User: The target is an Activator of Hsp90 ATPase homologue 1/2-like C-terminal domain-containing protein from Bacteroidota: MRKNTAIVWEAITNNELFKNWYFEIPDFELVLGATFHFYEPGAKRQFLHVCTILEIIPFKRFSHTWTHPDYSKGTTKVTWLLTEKDEFTTVTLQHSGIENLSDGGPDFAPENYQLGWDKILFNLHKFIEQ
The starting binder is a nanobody: QVQLVESGGGLVQAGGSLRLSCAASGLTVSNYGLGWFRQAPGKEREFVAAILLNGVIEYADSVKGRFTISRDNSKNTQYLQMNSLKPEDTAVYYCAAWRVATNSNERSELYWGQGTQVTVSS

The predicted pose of the binder on its target:
Amino acid sequence: MRKNTAIVWEAITNNELFKNWYFEIPDFELVLGATFHFYEPGAKRQFLHVCTILEIIPFKRFSHTWTHPDYSKGTTKVTWLLTEKDEFTTVTLQHSGIENLSDGGPDFAPENYQLGWDKILFNLHKFIEQ
Amino acid sequence: QVQLVESGGGLVQAGGSLRLSCAASGLTVSNYGLGWFRQAPGKEREFVAAILLNGVIEYADSVKGRFTISRDNSKNTQYLQMNSLKPEDTAVYYCAAWRVATNSNERSELYWGQGTQVTVSS
Repeated sequence: MRKNTAIVWEAITNNELFKNWYFEIPDFELVLGATFHFYEPGAKRQFLHVCTILEIIPFKRFSHTWTHPDYSKGTTKVTWLLTEKDEFTTVTLQHSGIENLSDGGPDFAPENYQLGWDKILFNLHKFIEQ
Repeated sequence: QVQLVESGGGLVQAGGSLRLSCAASGLTVSNYGLGWFRQAPGKEREFVAAILLNGVIEYADSVKGRFTISRDNSKNTQYLQMNSLKPEDTAVYYCAAWRVATNSNERSELYWGQGTQVTVSS
């Protein structure tokens, strides 16, 4: 039996849970074509994120765009993928097309996103493990 | 002690219908995410249908339009209505109930039923 896939899916798709590990996104809805908006945590509120849901395969994956319209004309894609191994659910985050944000300057370099996602996934792991 | 008990499985011809029930004791279904998963011989368990904690209902693409998940809080029971059954729907069906802890004084919960066999003959 997959012991925690339902818990993980709830955590990454139910915006009432996001404040425990992720960004606060009050307008998030897991509906094809729905758009949601948020800023990075903290008081600066510098980088508006505008995201549109592209694909939903319940309990397995969903994907959405990831854009910063105040800084770049580019569009990137984030995919959340759940896989099960040895009674554990593994969450894989794929952020593709980051090079499309290059017109926004060095704040959008791929290595900055890798560091940010590593921290976020660590927080998700801690939240699930509680 | 929490228990989830599935019933309503059996043998049915293709095109037929079955209604699975999952009666809960030791928990109140209105406070939980609820769902059905299935496992065919030689395959991994796969998602079928769910009512999430926030009330969102989801279906696997393979069952959309044919299956309906519901719950009856007064009977503390969730249901899976399965219409237009196909041989590919043959599997053991498991119900589940879960809740996600939101503070350090709680633990996340996940419970499974024992499974009920559904066999669809051509």
Where do they meet?

Reply: Mainly at the target's helical residues A6, I7, W9 and E10 and its loop residues P58 and F59. The binder's framework F37 and F47 rest against that loop, CDR2 covers W9 and E10, and CDR3 reaches across I7 to F127 and Q130. Numbering runs sequentially along each chain, without an antibody scheme. All structures and outcomes here are computed, and none is measured.

User: True or false: A101Y in CDR3 would boost affinity over the starting design, our first incumbent.

Reply: False; predicted affinity goes down. The backbone of the binder's A101 hydrogen-bonds to target Q130. Tyrosine loses that bond and only grazes target F127, so the larger side chain may shift the loop while gaining little.

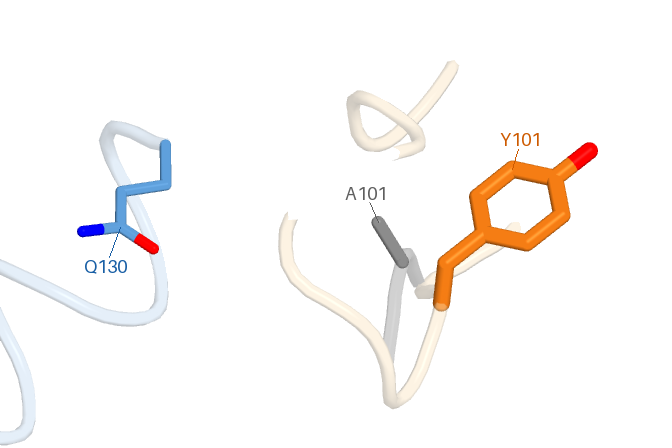
A101Y beside target Q130, with the old side chain gray, the new one orange and target residues blue. In every panel, a dashed line is a polar contact in that particular model; the description keeps to bonds found in a majority of the models.

User: What happens to binding when the binder carries L52Y/E58I in CDR2?

Reply: Predicted binding deteriorates. The binder's L52 lies against target W9, E10 and F59. Tyrosine gives up F59, reaches T13 and N14, and hydrogen-bonds to W9 and T13. Isoleucine loses E58's hydrogen bond and close fit with target W9. Elsewhere, binder N54 gains contacts, but L53 and V100 stop nestling against target E10. The new bonds apparently cannot offset the losses, though neither swap can be blamed alone.

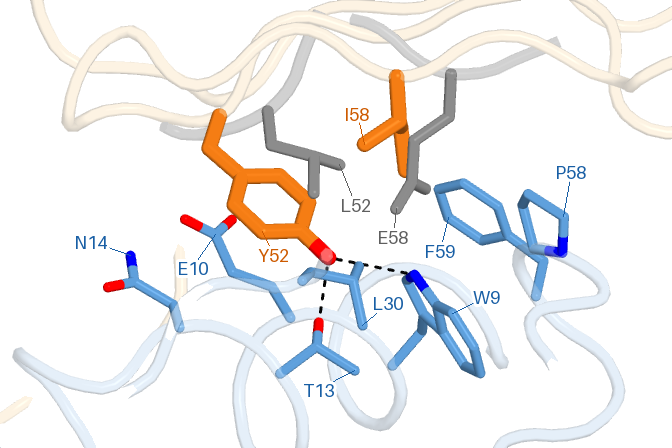
L52Y/E58I with target W9, E10, T13, N14, P58 and F59.

User: Is S108Y, in CDR3, a downgrade from the incumbent?

Reply: Yes, a large predicted downgrade. The binder's small S108 sits against target I7, and with tyrosine no reliable bound arrangement emerges. The ring may be too big for that space.

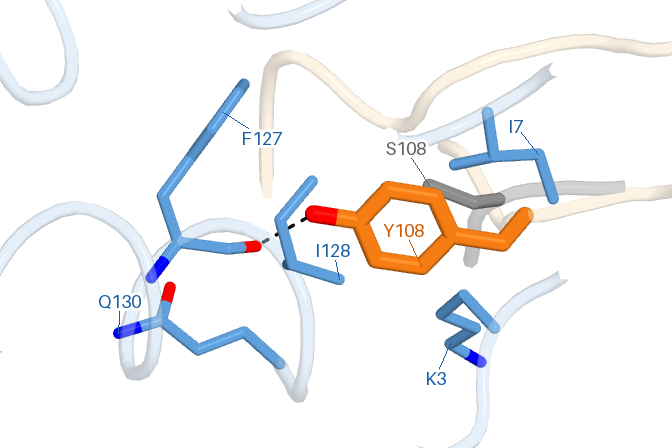
S108Y near target K3, I7, F127, I128 and Q130.

User: True or false: V100Y would raise affinity.

Reply: False; expected affinity falls sharply. The binder's V100, in CDR3, fits among target I7, E10, L17 and F127, a mostly hydrophobic hollow suited to a compact branched side chain. Tyrosine probably overfills it, though the variant's placement is too uncertain to show that.

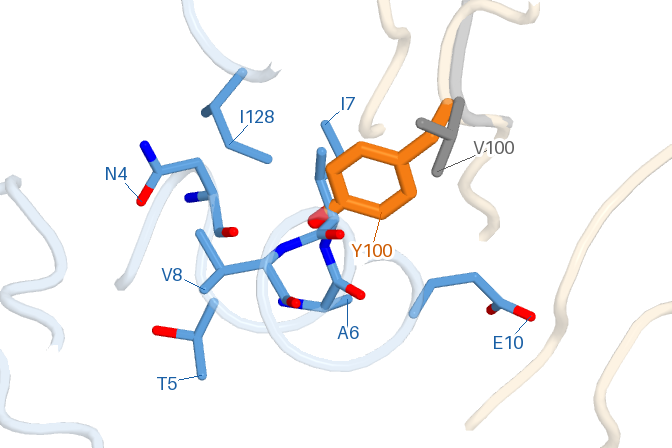
V100Y laid onto the earlier design's pose, near target A6, I7, E10 and I128.

User: How does binding respond to L52F?

Reply: It is predicted to deteriorate badly, with no dependable model of the complex. Phenylalanine keeps leucine's hydrophobic character, so shape is the likely problem between target W9, E10 and F59. The earlier tyrosine variant does find a position, perhaps helped by its hydroxyl or its accompanying swap.

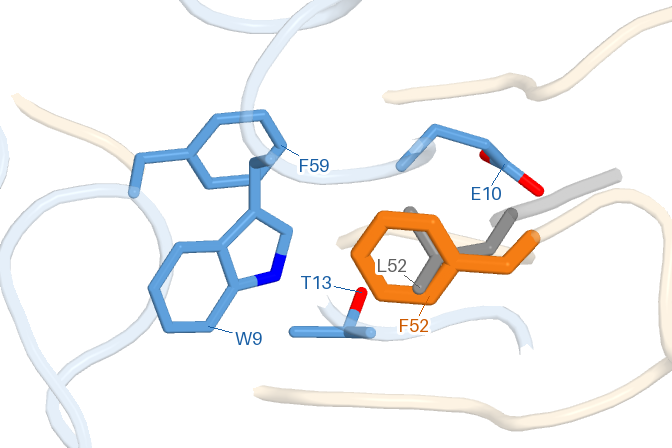
L52F with target W9, E10, T13 and F59.

User: Should E58A count as a downgrade?

Reply: No, it is a predicted upgrade and becomes the incumbent. The binder's E58 hydrogen-bonds to target W9 and lies against W9 and P58, whereas alanine keeps only the P58 contact. Fewer contacts do not explain a gain by themselves. Plausibly, holding a charge against this nonpolar patch costs more in lost hydration than the bond repays.

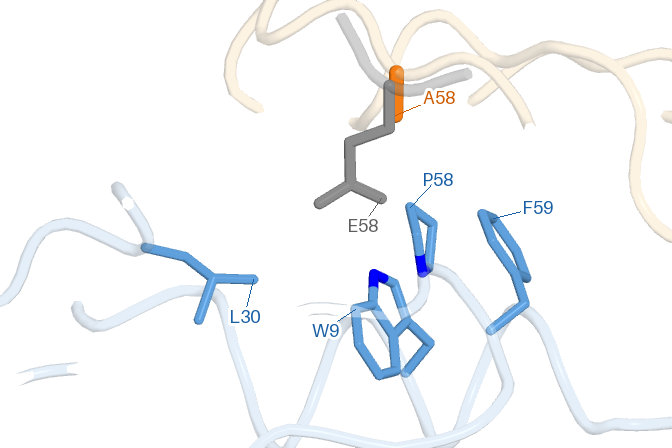
E58A with target W9, L30, P58 and F59.

User: True or false: adding A58L/S108N would strengthen binding.

Reply: True, predicted affinity goes up, and both swaps enter the incumbent. Leucine extends from target P58 to W9 and L30, filling the hydrophobic patch without a charge. Asparagine keeps serine's contact with target I7 and adds a hydrogen bond to the backbone of target I128. Both look useful, but their shares of the gain cannot be separated.

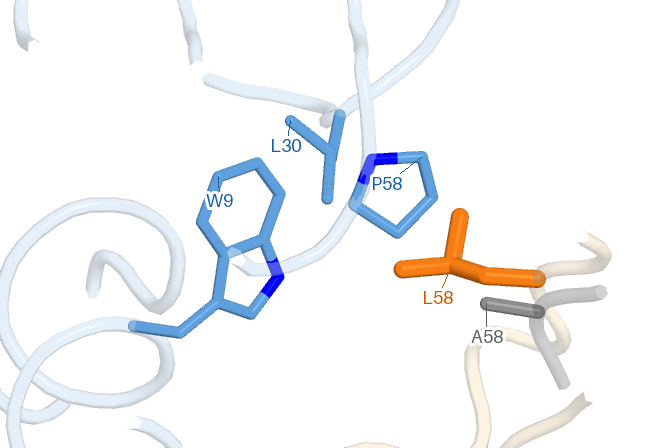
A58L with target W9, L30 and P58.

User: What happens with L58Y/N103F?

Reply: Modelled binding deteriorates greatly. Tyrosine meets the same target W9, L30 and P58 as leucine, and CDR3 position 103 only brushes target Q130 with either side chain. The binder's W98 loses its close fit against target E10, but these contacts do not account for so large a drop or show which swap causes it.

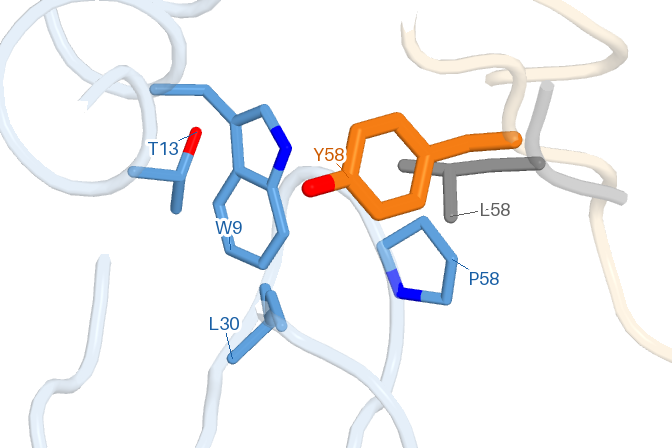
L58Y with target W9, T13, L30 and P58.

User: Would Y59F/T102V be a step down from the incumbent?

Reply: No, it is predicted to be essentially a lateral move, so the incumbent stays. Each swap removes a hydroxyl at the rim. Before and after, binder position 59 in CDR2 skims target P58, and position 102 in CDR3 skims target L17, N20, F127 and Q130. New contacts from binder F37 and W112 to target M1, and binder L110 to target K3, bring no evident benefit.

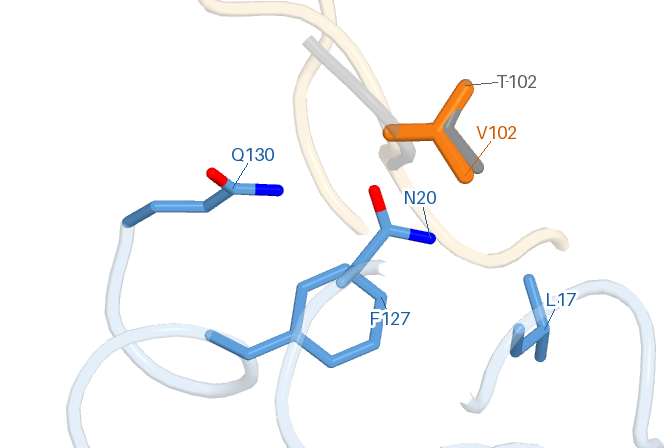
T102V with target L17, N20, F127 and Q130.

User: True or false: L52K/Y59A would improve affinity.

Reply: False; computed affinity goes down. Lysine forms a salt bridge with target E10 and a hydrogen bond with T13, but abandons leucine's contact with W9. The binder's neighbouring L53 also loses its backbone hydrogen bond and side contact with E10. Position 59 stays peripheral, so lysine is the likelier cause, although the pair does not isolate it. A new salt bridge can displace interactions worth more.

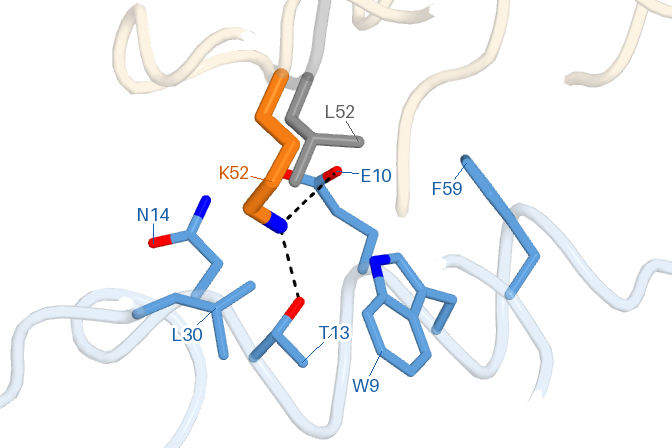
L52K with target W9, E10, T13, N14 and F59.

User: What does W98V, in CDR3, do to binding?

Reply: It probably weakens it. The binder's W98 spans target A6, I7, E10 and F59 and hydrogen-bonds to E10. Valine keeps the first three contacts but cannot reach F59 or donate that bond, and binder L53 loosens against E10. Tryptophan's breadth and ring NH both seem to suit this spot.

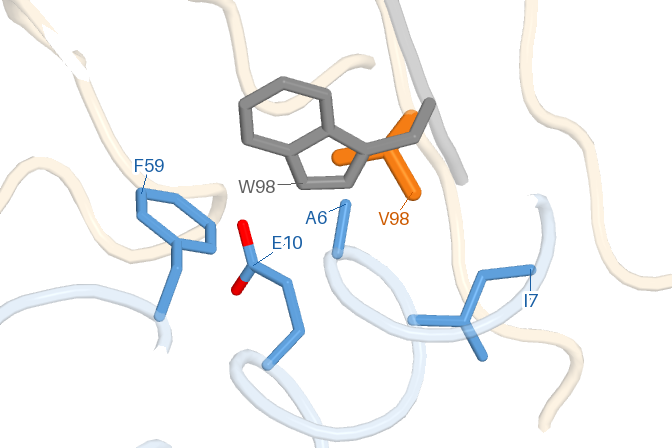
W98V with target A6, I7, E10 and F59.

User: Is R99P/N108A a downgrade?

Reply: Yes, a severe one by prediction, and the binder's position on the target becomes uncertain. Its R99 only grazes target I7, but proline would constrain the CDR3 backbone between W98 and V100. Alanine cannot make N108's side-chain hydrogen bond to target I128. Either swap, or both, could be responsible.

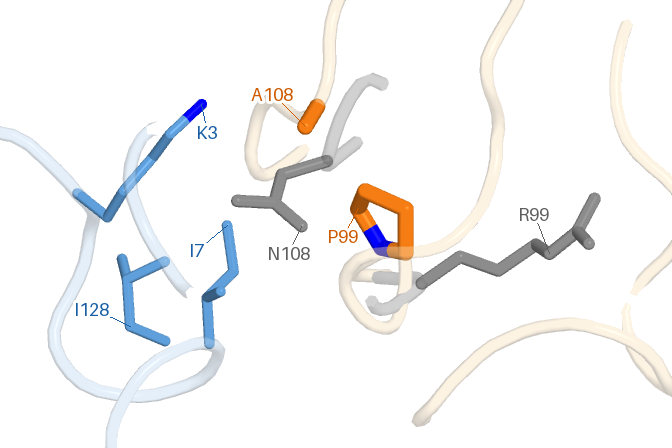
R99P/N108A near target K3, I7 and I128.

User: True or false: Y59W would increase affinity.

Reply: False; predicted affinity stays about level, and the incumbent is unchanged. Like tyrosine, tryptophan makes only glancing contact with target P58, so the larger ring apparently has nothing more to grip.

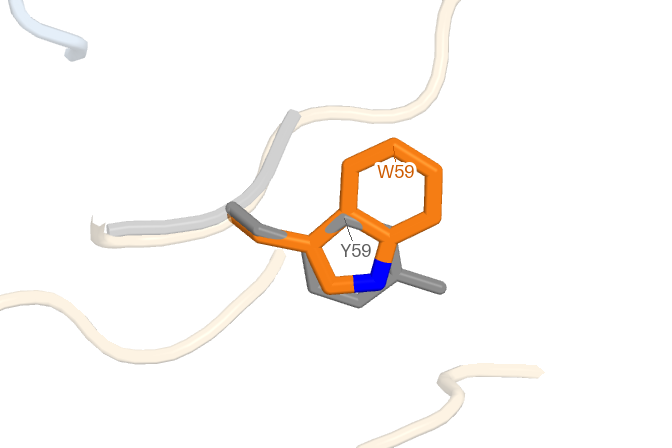
Y59W, with no target residue close enough to be drawn.

User: How does binding fare with N108D?

Reply: It is expected to deteriorate. Aspartate still touches target I7 but loses the hydrogen bond to the I128 backbone. The two side chains are nearly the same size, which points to chemistry: asparagine can donate to a backbone carbonyl, whereas aspartate cannot and brings a negative charge.

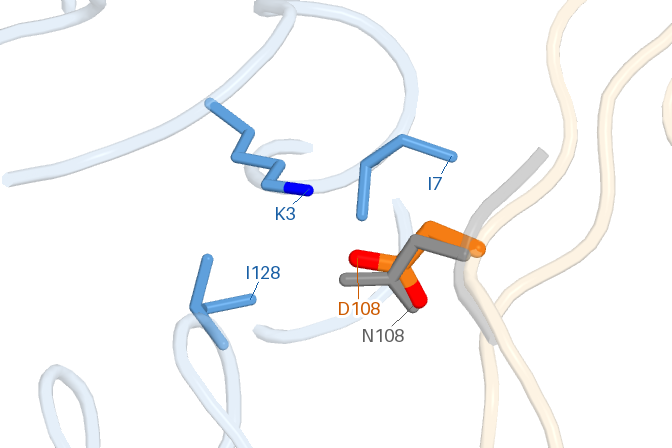
N108D near target K3, I7 and I128.

User: Should N54F/A101V be considered a downgrade?

Reply: Yes, a predicted downgrade. In CDR2, phenylalanine keeps N54's contact with target N14 and adds T13, both polar partners for a nonpolar ring. Valine at 101 loses the backbone hydrogen bond to target Q130 and merely brushes F127. That echoes A101Y and suggests a preference for alanine, leaving the effect of N54F unresolved.

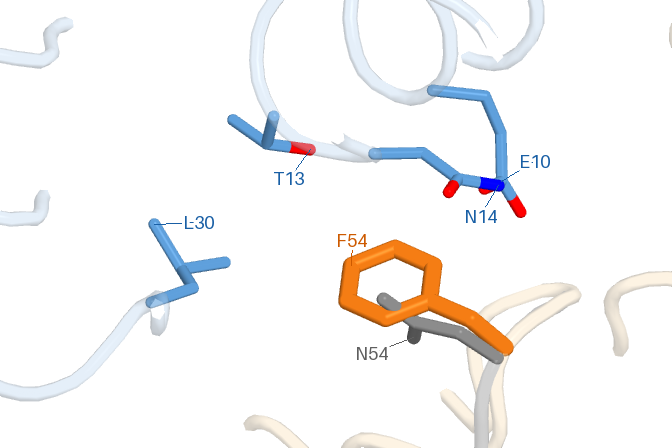
N54F with target E10, T13, N14 and L30.

User: Which design comes out best overall?

Reply: The one carrying E58L/S108N relative to the start. It is predicted to bind far better than the starting nanobody, with a confidently modelled interface: QVQLVESGGGLVQAGGSLRLSCAASGLTVSNYGLGWFRQAPGKEREFVAAILLNGVILYADSVKGRFTISRDNSKNTQYLQMNSLKPEDTAVYYCAAWRVATNSNERNELYWGQGTQVTVSS

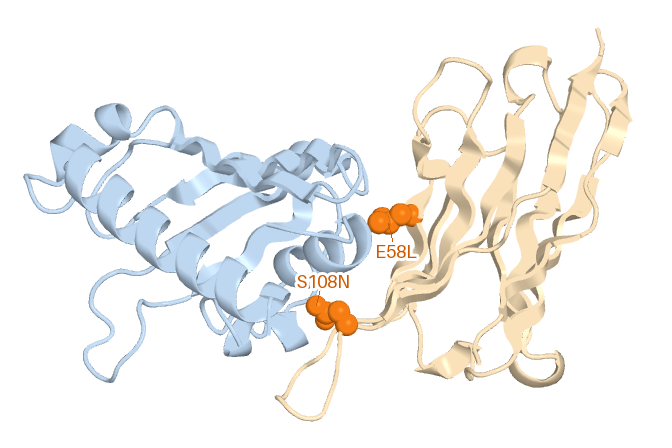
The whole final complex, with the target pale blue, the binder pale orange and side chains that differ from the start as orange spheres.

User: What does this target want from a binder?

Reply: The predictions favor a close hydrophobic fit secured by a few well-placed hydrogen bonds. The binder's F37, F47 and A50 cover target F59. Its W98 supplies a broad ring and a hydrogen bond to target E10, which the L53 backbone also holds. Compact V100 suits the hollow by target I7, L17 and F127, and L52 suits the space beside W9 and E10.

At binder position 58, the predictions favor an uncharged aliphatic residue, with leucine reaching target W9, L30 and P58 in the best design. They favor a modest neutral donor, asparagine, at 108 for the target's I128 backbone, and alanine at 101 to preserve the bond to Q130. Binder positions 59 and 102 appear tolerant but offer little gain.

They argue against aromatic rings at binder positions 52, 100, 101 and 108, negative charges at 58 and 108, and shrinking W98. Lysine at 52, tyrosine at 58 and proline at 99 are also suspect, though each appears only alongside another swap.